# Designing a nanobody against a RovC-like domain

The target is the T6SS transcription factor RovC-like DNA binding domain-containing protein from Sphingomonadaceae, possibly a single domain of it.

Target sequence: MMSGKHFEDRAPDPPQLTVYDEEHLADYLRLLDADDDGTDWRDIAVRIFGIDPAAEPERAQEMHASHLARARWMTEVGYAWLLGPLATKQR

Starting nanobody, numbered sequentially along the chain: QVQLQESGGGLVQPGGSLRLSCAASGSISGLSLMGWYRQPPGKQREWVATIFRGDITVYADSVKGRFAISRDNAKNTVYLQMNDLKPEDTAVYYCNARKGNTRSWGQGTQVTVSS

Co-folded model of the target and the binder:
Amino acid sequence: MMSGKHFEDRAPDPPQLTVYDEEHLADYLRLLDADDDGTDWRDIAVRIFGIDPAAEPERAQEMHASHLARARWMTEVGYAWLLGPLATKQR
Amino acid sequence: QVQLQESGGGLVQPGGSLRLSCAASGSISGLSLMGWYRQPPGKQREWVATIFRGDITVYADSVKGRFAISRDNAKNTVYLQMNDLKPEDTAVYYCNARKGNTRSWGQGTQVTVSS
């Protein structure tokens, strides 16, 4: 039996990697793939976040937009933190 | 532009193992991640596994504990070790790389798990 993961209504926004990010790496990849494939955000909200966009349109839109933005940050900046915050940037 | 070439696919019995390779024609040092996807017959392409810089790996639930992704930066190659294969793993397997918002795909290699 599959169960959904816990998602915050907004993805974290600090300049460093968080535990939440590490727990949601696979979900970030799914979001990036869906975005690249042109999947409608309403379908993404159901499939990834398990939330009904017709019942909770503002929450679903914010959840999708913030997590997608965080996923993009991961591909551009956040991966450096997976090596340790000090290993690549201060040495 | 990175070009990707998969190899190692084939026919195997349930419970068997295969190792897929993905050779890159260009440098992989600037890539944020590389991974494997698969397209089962008549279905949409689905994510299988990803390896980030620093050898952090993530897997789809359906393959956790059975598949292992790794890479060899000196050979510009990513591997997918597939163990305890099941008929449901039958698919064309594609290698993928991402640099920023740009994805690169290989041509695919067929894996068939048949009793």

All structures and binding outcomes here are computed predictions rather than measurements.

## 1. Position 103

What happens when the binder's CDR3 changes from R to Q at position 103? The substitution is predicted to impair binding, and the starting design remains the incumbent. R103 forms salt bridges with the target's D33, D36 and D37, an acidic patch on a helix. With Q, the nanobody cannot be placed reliably on the target, probably because a neutral amide is a poor replacement for that positive charge.

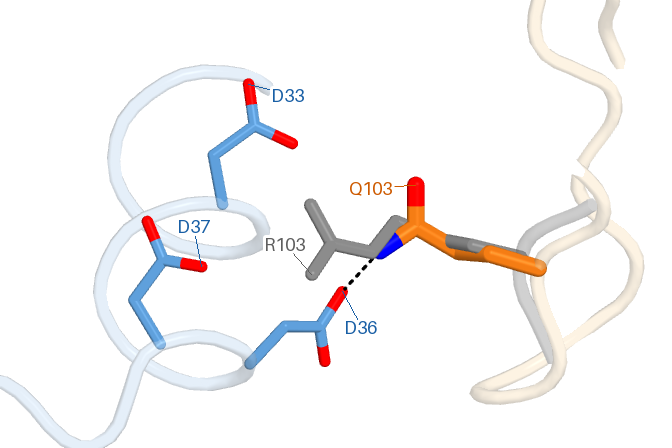
R to Q at binder position 103 beside target D33, D36 and D37, with the old side chain gray, the new one orange and target residues blue. Throughout, dashed lines are the polar contacts of just the one model drawn; the discussion ignores those that don't recur across predictions.

## 2. Position 101

How does N to Y at position 101, also in CDR3, compare? Predicted binding is essentially unchanged, so N stays. N101 only grazes the target's D36 and R72, whereas Y101 rests against R72. An aromatic ring can lie comfortably along an arginine, but this contact brings no evident benefit.

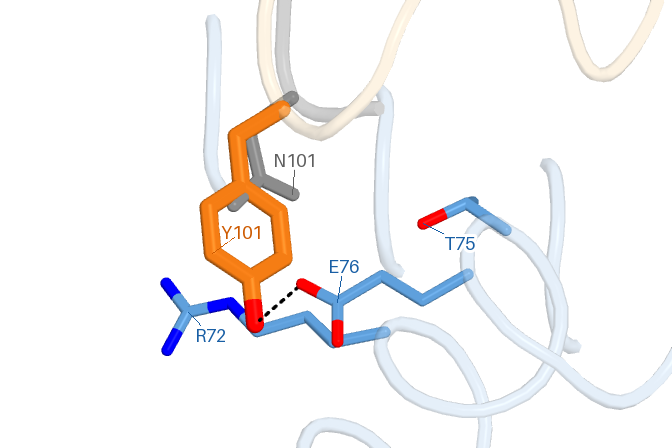
N to Y at binder position 101, with target R72, T75 and E76.

## 3. Position 98

What about R to L at position 98 in CDR3? This is expected to hurt, and the incumbent stands. R98 lies against the target's L32 and T75 while pairing its charge with D33 and D36. The L98 variant has no dependable modelled placement. Leucine offers a nonpolar surface but nothing for the aspartates, which suggests that packing alone is insufficient here.

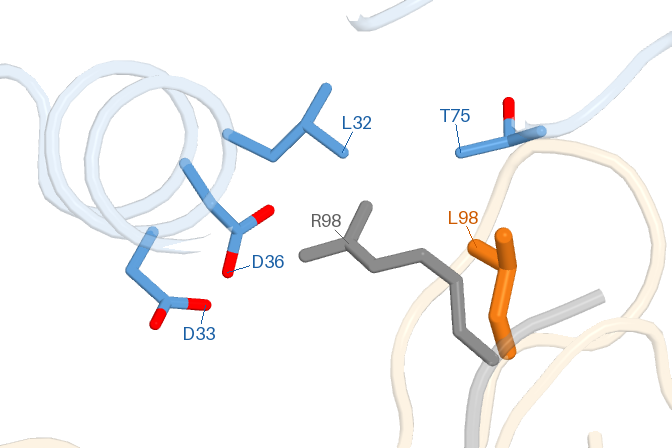
R to L at binder position 98, with target L32, D33, D36 and T75.

## 4. Positions 30 and 53

Suppose we combine G to R at position 30 in CDR1 with R to F at position 53 in CDR2: what follows? The pair is predicted to improve binding and becomes the incumbent.

G30 has no stable contact, and R30 merely brushes the target's L83. R53 skims the target's A80 and L82, while F53 settles against Y79, A80, L82 and L83. The nanobody shifts, moving its V58 from target L25 to A26. A phenyl ring plausibly suits this hydrophobic patch better than a charged group, though the variant does not separate the two substitutions.

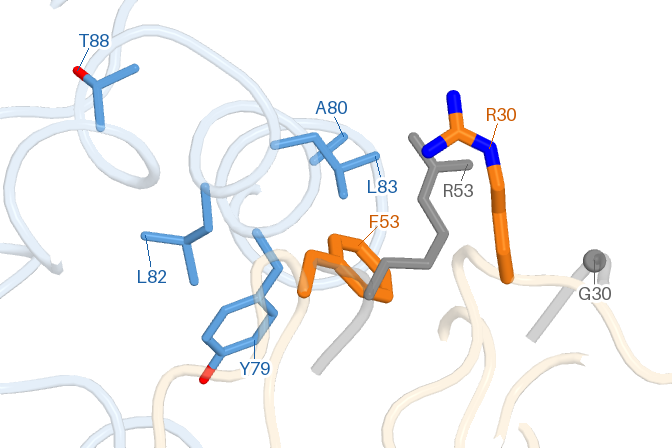
G to R at binder position 30 and R to F at position 53, with target Y79, A80, L82 and L83.

## 5. Position 52

Where does F to L at position 52 in CDR2 leave us? The variant is expected to be a weaker binder, so F is retained. F52 spans the target's L25, L29, Y79 and L82. In a shifted pose, L52 reaches only L25. Both side chains are hydrophobic, so the ring's size and shape probably matter.

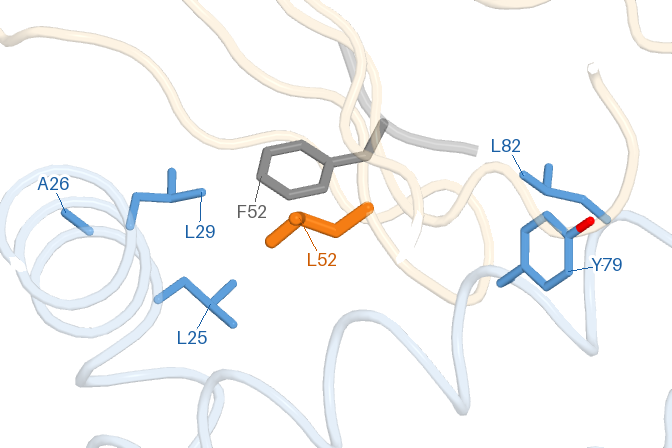
F to L at binder position 52, with target L25, L29, Y79 and L82.

## 6. Position 33

What does L to F at position 33 in CDR1 do? It makes no appreciable difference to predicted binding, and L stays. The binder's L33 lies against target Y79, and F33 adds L29. Binder S32 gains a hydrogen bond to the target's T75 backbone and R98 gains contact with T75, but binder F53 loses Y79. The larger ring seems to fit, with gains and losses perhaps cancelling.

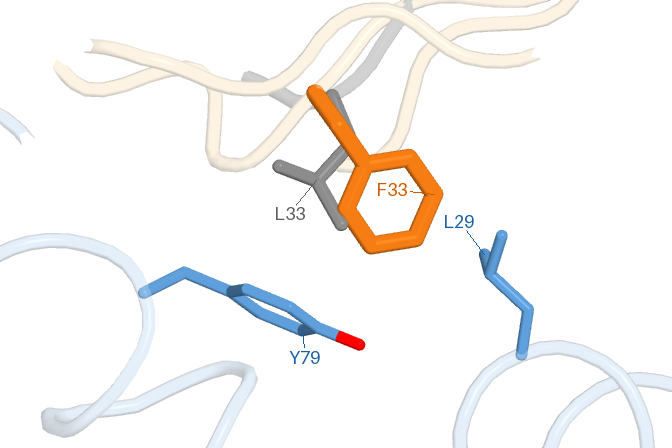
L to F at binder position 33, with target L29 and Y79.

## 7. Positions 33 and 52

And L to I at position 33 together with F to L at position 52? The combination is predicted to diminish binding and is set aside. Binder I33 keeps leucine's contact with target Y79. L52 holds the target's L25, Y79 and L82 but loses L29, while binder N101 gains a hydrogen bond to target T75. Since L52 is unfavorable alone, it may explain this result too, leaving the effect of I33 uncertain.

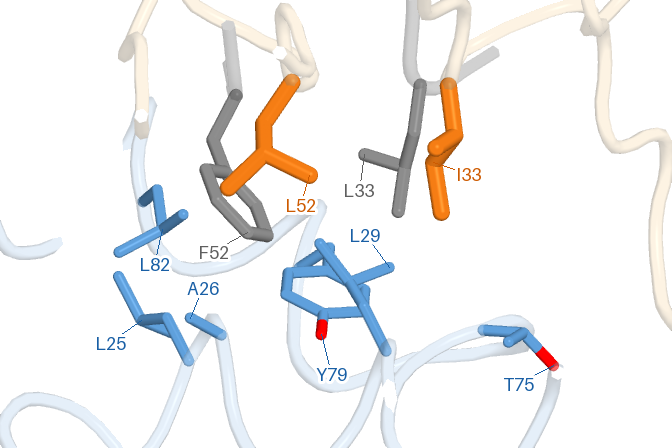
L to I at binder position 33 and F to L at position 52, with target L25, L29, Y79 and L82.

## 8. Position 100

How does G to E at position 100 in CDR3 fare? Predicted binding stays about level, and the incumbent keeps G. G100 has only a glancing contact with target T75, whereas E100 makes a backbone hydrogen bond to it. The pose moves, bringing binder S32 onto target T75 and binder V58 onto target L25, but taking binder F53 off target A80. The new carboxylate finds no salt-bridge partner, which may be why it adds little.

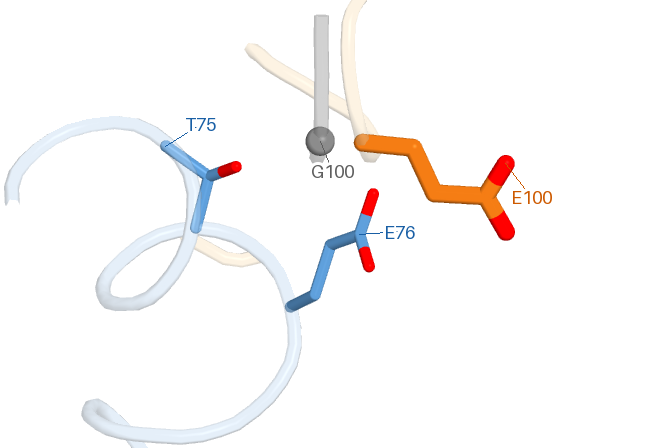
G to E at binder position 100, with target T75 and E76.

## 9. Position 33

What if the substitution is L to G at position 33? It is expected to hurt and is dropped. Without a side chain, binder position 33 loses target Y79, and binder F52 loses that contact too. Binder S32 gains packing and a backbone hydrogen bond at target T75, evidently too little to compensate. Given that L and F perform alike, hydrophobic bulk here probably supports the packing around Y79.

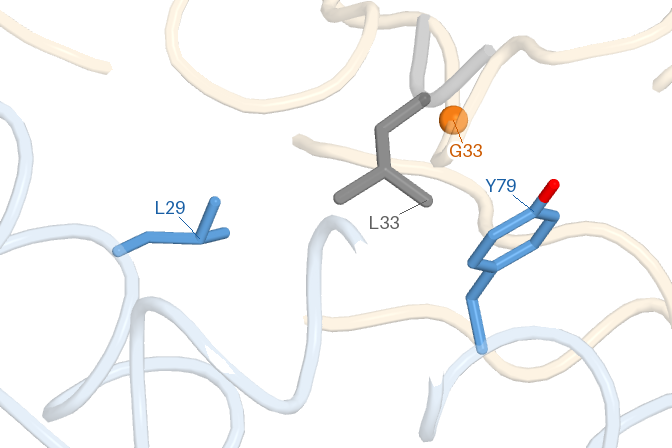
L to G at binder position 33, with target L29 and Y79.

## 10. Position 30

What comes of R to S at position 30? The substitution is predicted to be roughly neutral, so R stays. R30 has just a marginal contact with target L83, and S30 has no lasting one. Arginine appears dispensable here, which points toward F53 as the likelier source of the fourth variant's gain.

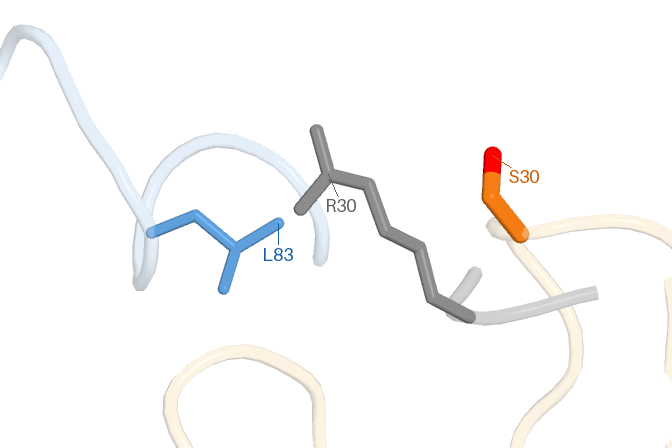
R to S at binder position 30, with target L83.

## 11. Positions 33 and 52

What happens with L to A at position 33 and F to V at position 52? Together they are predicted to impair binding, and neither is kept. The binder's A33 meets target L29 instead of Y79, while V52 retains Y79 but gives up L25, L29 and L82. Binder F53 also loses target A80.

A new salt bridge from framework R45 to target D37 and a hydrogen bond from binder N101 to target T75 do not rescue the variant. Shrinking both side chains probably leaves the hydrophobic interface underfilled, though their shares cannot be separated.

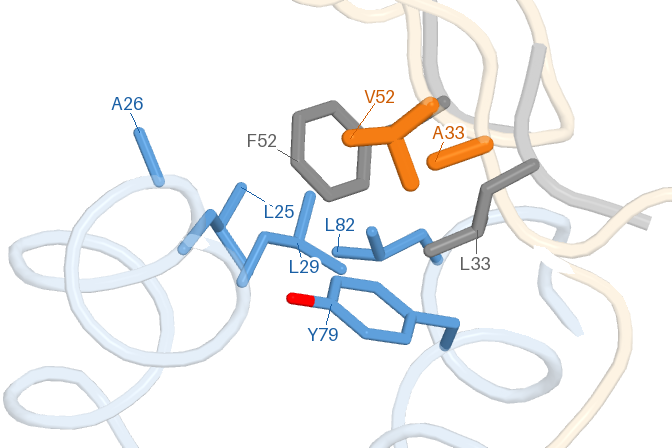
L to A at binder position 33 and F to V at position 52, with target L25, L29, Y79 and L82.

## 12. Position 31

How about L to I at position 31 in CDR1? This is predicted to boost binding, and the new incumbent carries I31 alongside R30 and F53. L31 lightly touches the target's A80 and L83, and I31 is just as tentative against Y79, so direct contacts do not explain the gain.

Elsewhere, binder S32 comes to rest on target T75 and Y79, and binder N101 hydrogen-bonds to target E76, while binder L33 and F52 lose Y79. Isoleucine branches closer to the backbone and may change how the loop sits.

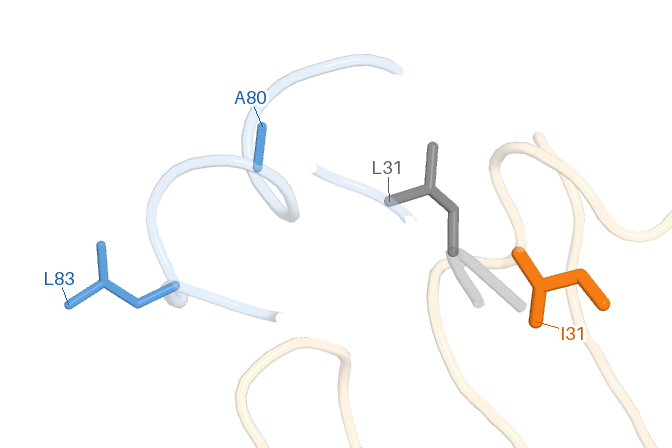
L to I at binder position 31, with target A80 and L83.

## 13. Positions 101 and 103

What follows from N to K at position 101 with R to H at position 103? The variant is expected to be a much weaker binder, and the incumbent holds. N101 lies against the target's R72 and E76 and hydrogen-bonds to T75 and E76. K101 instead puts a positive charge near R72. H103, shorter than arginine and mostly neutral, replaces the salt bridges to target D33, D36 and D37 with a hydrogen bond to D36.

The pose also changes, and framework Y37 loses its packing on target D33. Repulsion and lost charge pairing could both contribute.

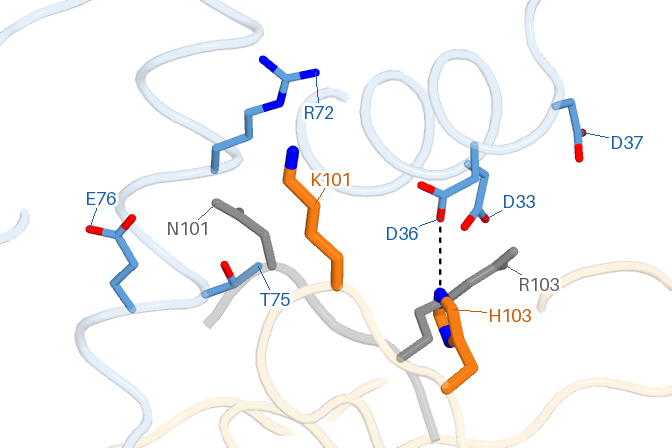
N to K at binder position 101 and R to H at position 103, with target D33, D36, D37, R72, T75 and E76.

## 14. Position 101

Then what of N to S at position 101 alone? Predicted binding is about the same, and N remains. S101 keeps the hydrogen bond to target E76 but lacks asparagine's other contacts. As the nanobody moves, its S32 hydrogen-bonds to the target's T75 backbone and its W47 meets target A26. With Y also tolerated earlier, this position seems to accept quite different uncharged side chains.

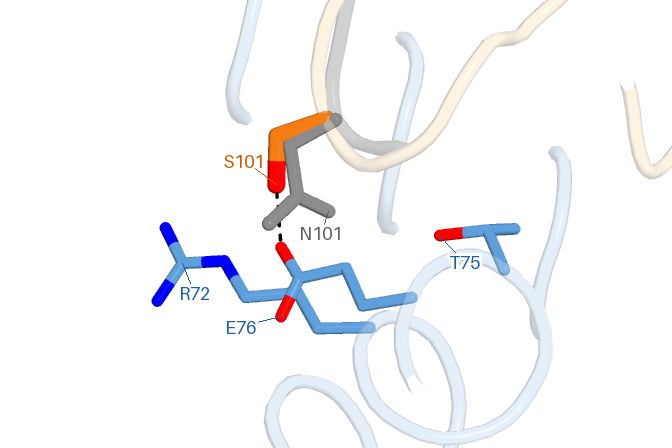
N to S at binder position 101, with target R72, T75 and E76.

## 15. Position 52

How does F to M at position 52 turn out? It is predicted to diminish binding, so F stays. In this incumbent, F52 sits against the target's L25 and L82, whereas M52 only brushes L29, M74 and L82. The pose shifts: binder F53 and V58 reach target L17 and L25 respectively, but binder S32 loses target Y79 and binder I56 loses target L82. Like leucine, flexible methionine seems unable to stand in for a broad, rigid ring.

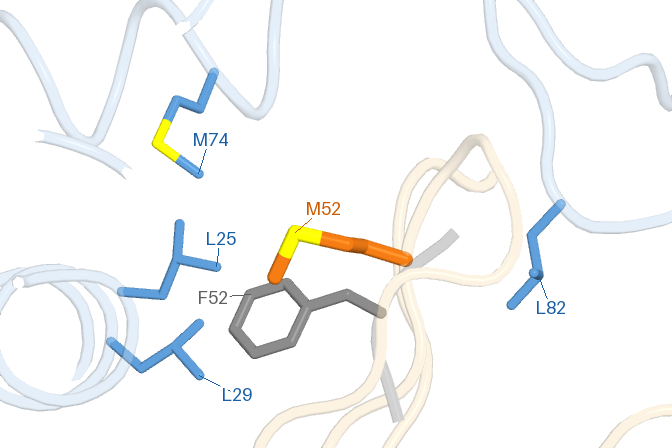
F to M at binder position 52, with target L25, L29, M74 and L82.

## 16. Position 53

What does F to P at position 53 bring? It is expected to help, and this variant becomes the incumbent. F53 contacts the target's Y79, A80 and L83, while P53 contacts Y79, L82 and L83. In the adjusted pose, binder R30 rests on target L83 and binder I31 on target Y79 and A80. Binder S32 leaves target T75 and Y79, and binder F52 leaves target L82.

Proline keeps the site nonpolar while restricting the backbone. Its compact ring may also let CDR1 approach more closely.

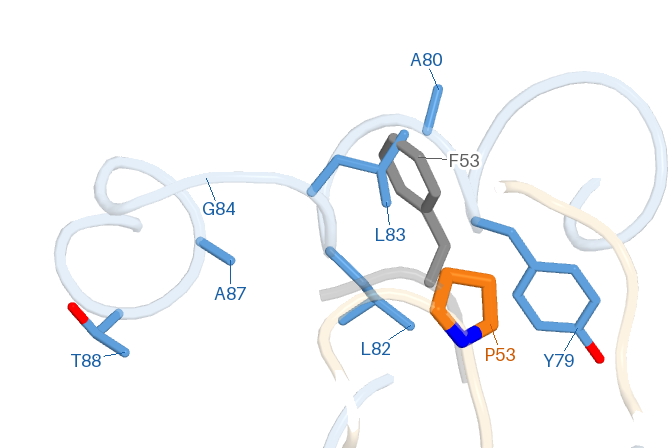
F to P at binder position 53, with target Y79, A80, L82 and L83.

## 17. Positions 98 and 100

What results from R to T at position 98 with G to I at position 100? The pair is predicted to impair binding and is not adopted. R98 contacts target L32 and forms salt bridges with D33 and D36, but T98 only grazes T75. I100 lies against target E76, where G100 had skimmed T75. Binder R103 also loses its salt bridge to target D37 and its packing on D36, and binder I31 loses target Y79. Losing the charge at 98 is a plausible cause, as with L98, but I100 may contribute.

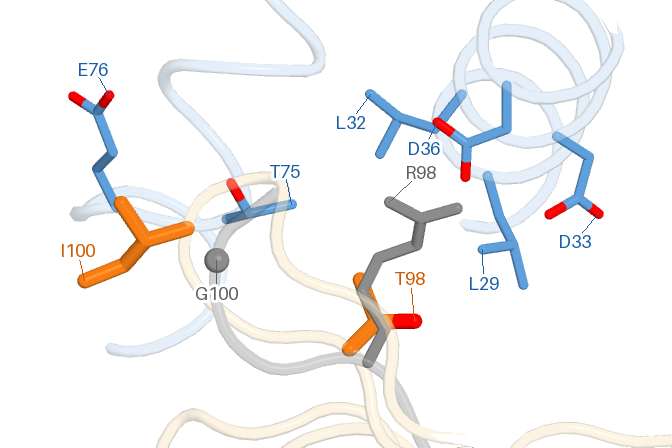
R to T at binder position 98 and G to I at position 100, with target L32, D33, D36, T75 and E76.

## What this target wants

The best design overall is the sixteenth variant, which carries G to R at position 30, L to I at position 31 and R to P at position 53. It has a confidently modelled interface and is predicted to bind far better than the start.

Final sequence: QVQLQESGGGLVQPGGSLRLSCAASGSISRISLMGWYRQPPGKQREWVATIFPGDITVYADSVKGRFAISRDNAKNTVYLQMNDLKPEDTAVYYCNARKGNTRSWGQGTQVTVSS

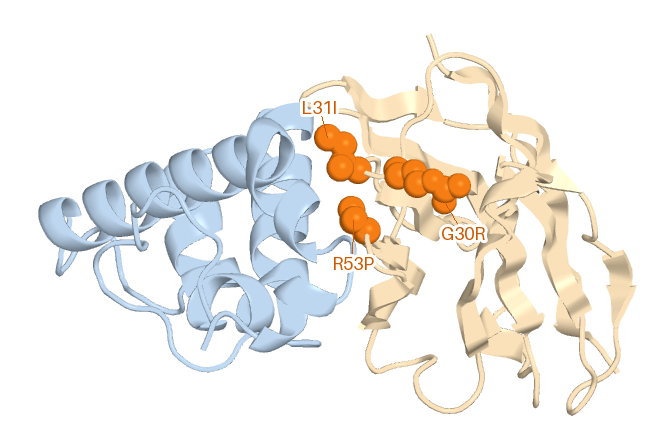
The final complex, with the target pale blue, the binder pale orange and side chains that differ from the start as orange spheres.

The predictions favor a binder that serves two kinds of surface. The target's acidic D33, D36 and D37 call for long, positive side chains, supplied by R98 and R103 in CDR3. Framework Y37 adds a hydrogen bond to target D33, though its importance is untested.

The target's hydrophobic L25, L29, Y79, A80, L82 and L83 call for well-fitted nonpolar partners. On the binder, the predictions favor an aromatic F at 52, a bulky L or F at 33, a branched I at 31 and a compact P at 53. The binder's W47, T50 and I56 extend this packing, while positions 30, 100 and 101 tolerate some variety.

The predictions argue against giving up either CDR3 arginine, replacing the ring at 52 with an aliphatic side chain, or removing the side chain at 33. A positive charge at binder position 101, near target R72, is also suspect, although it is never tested alone.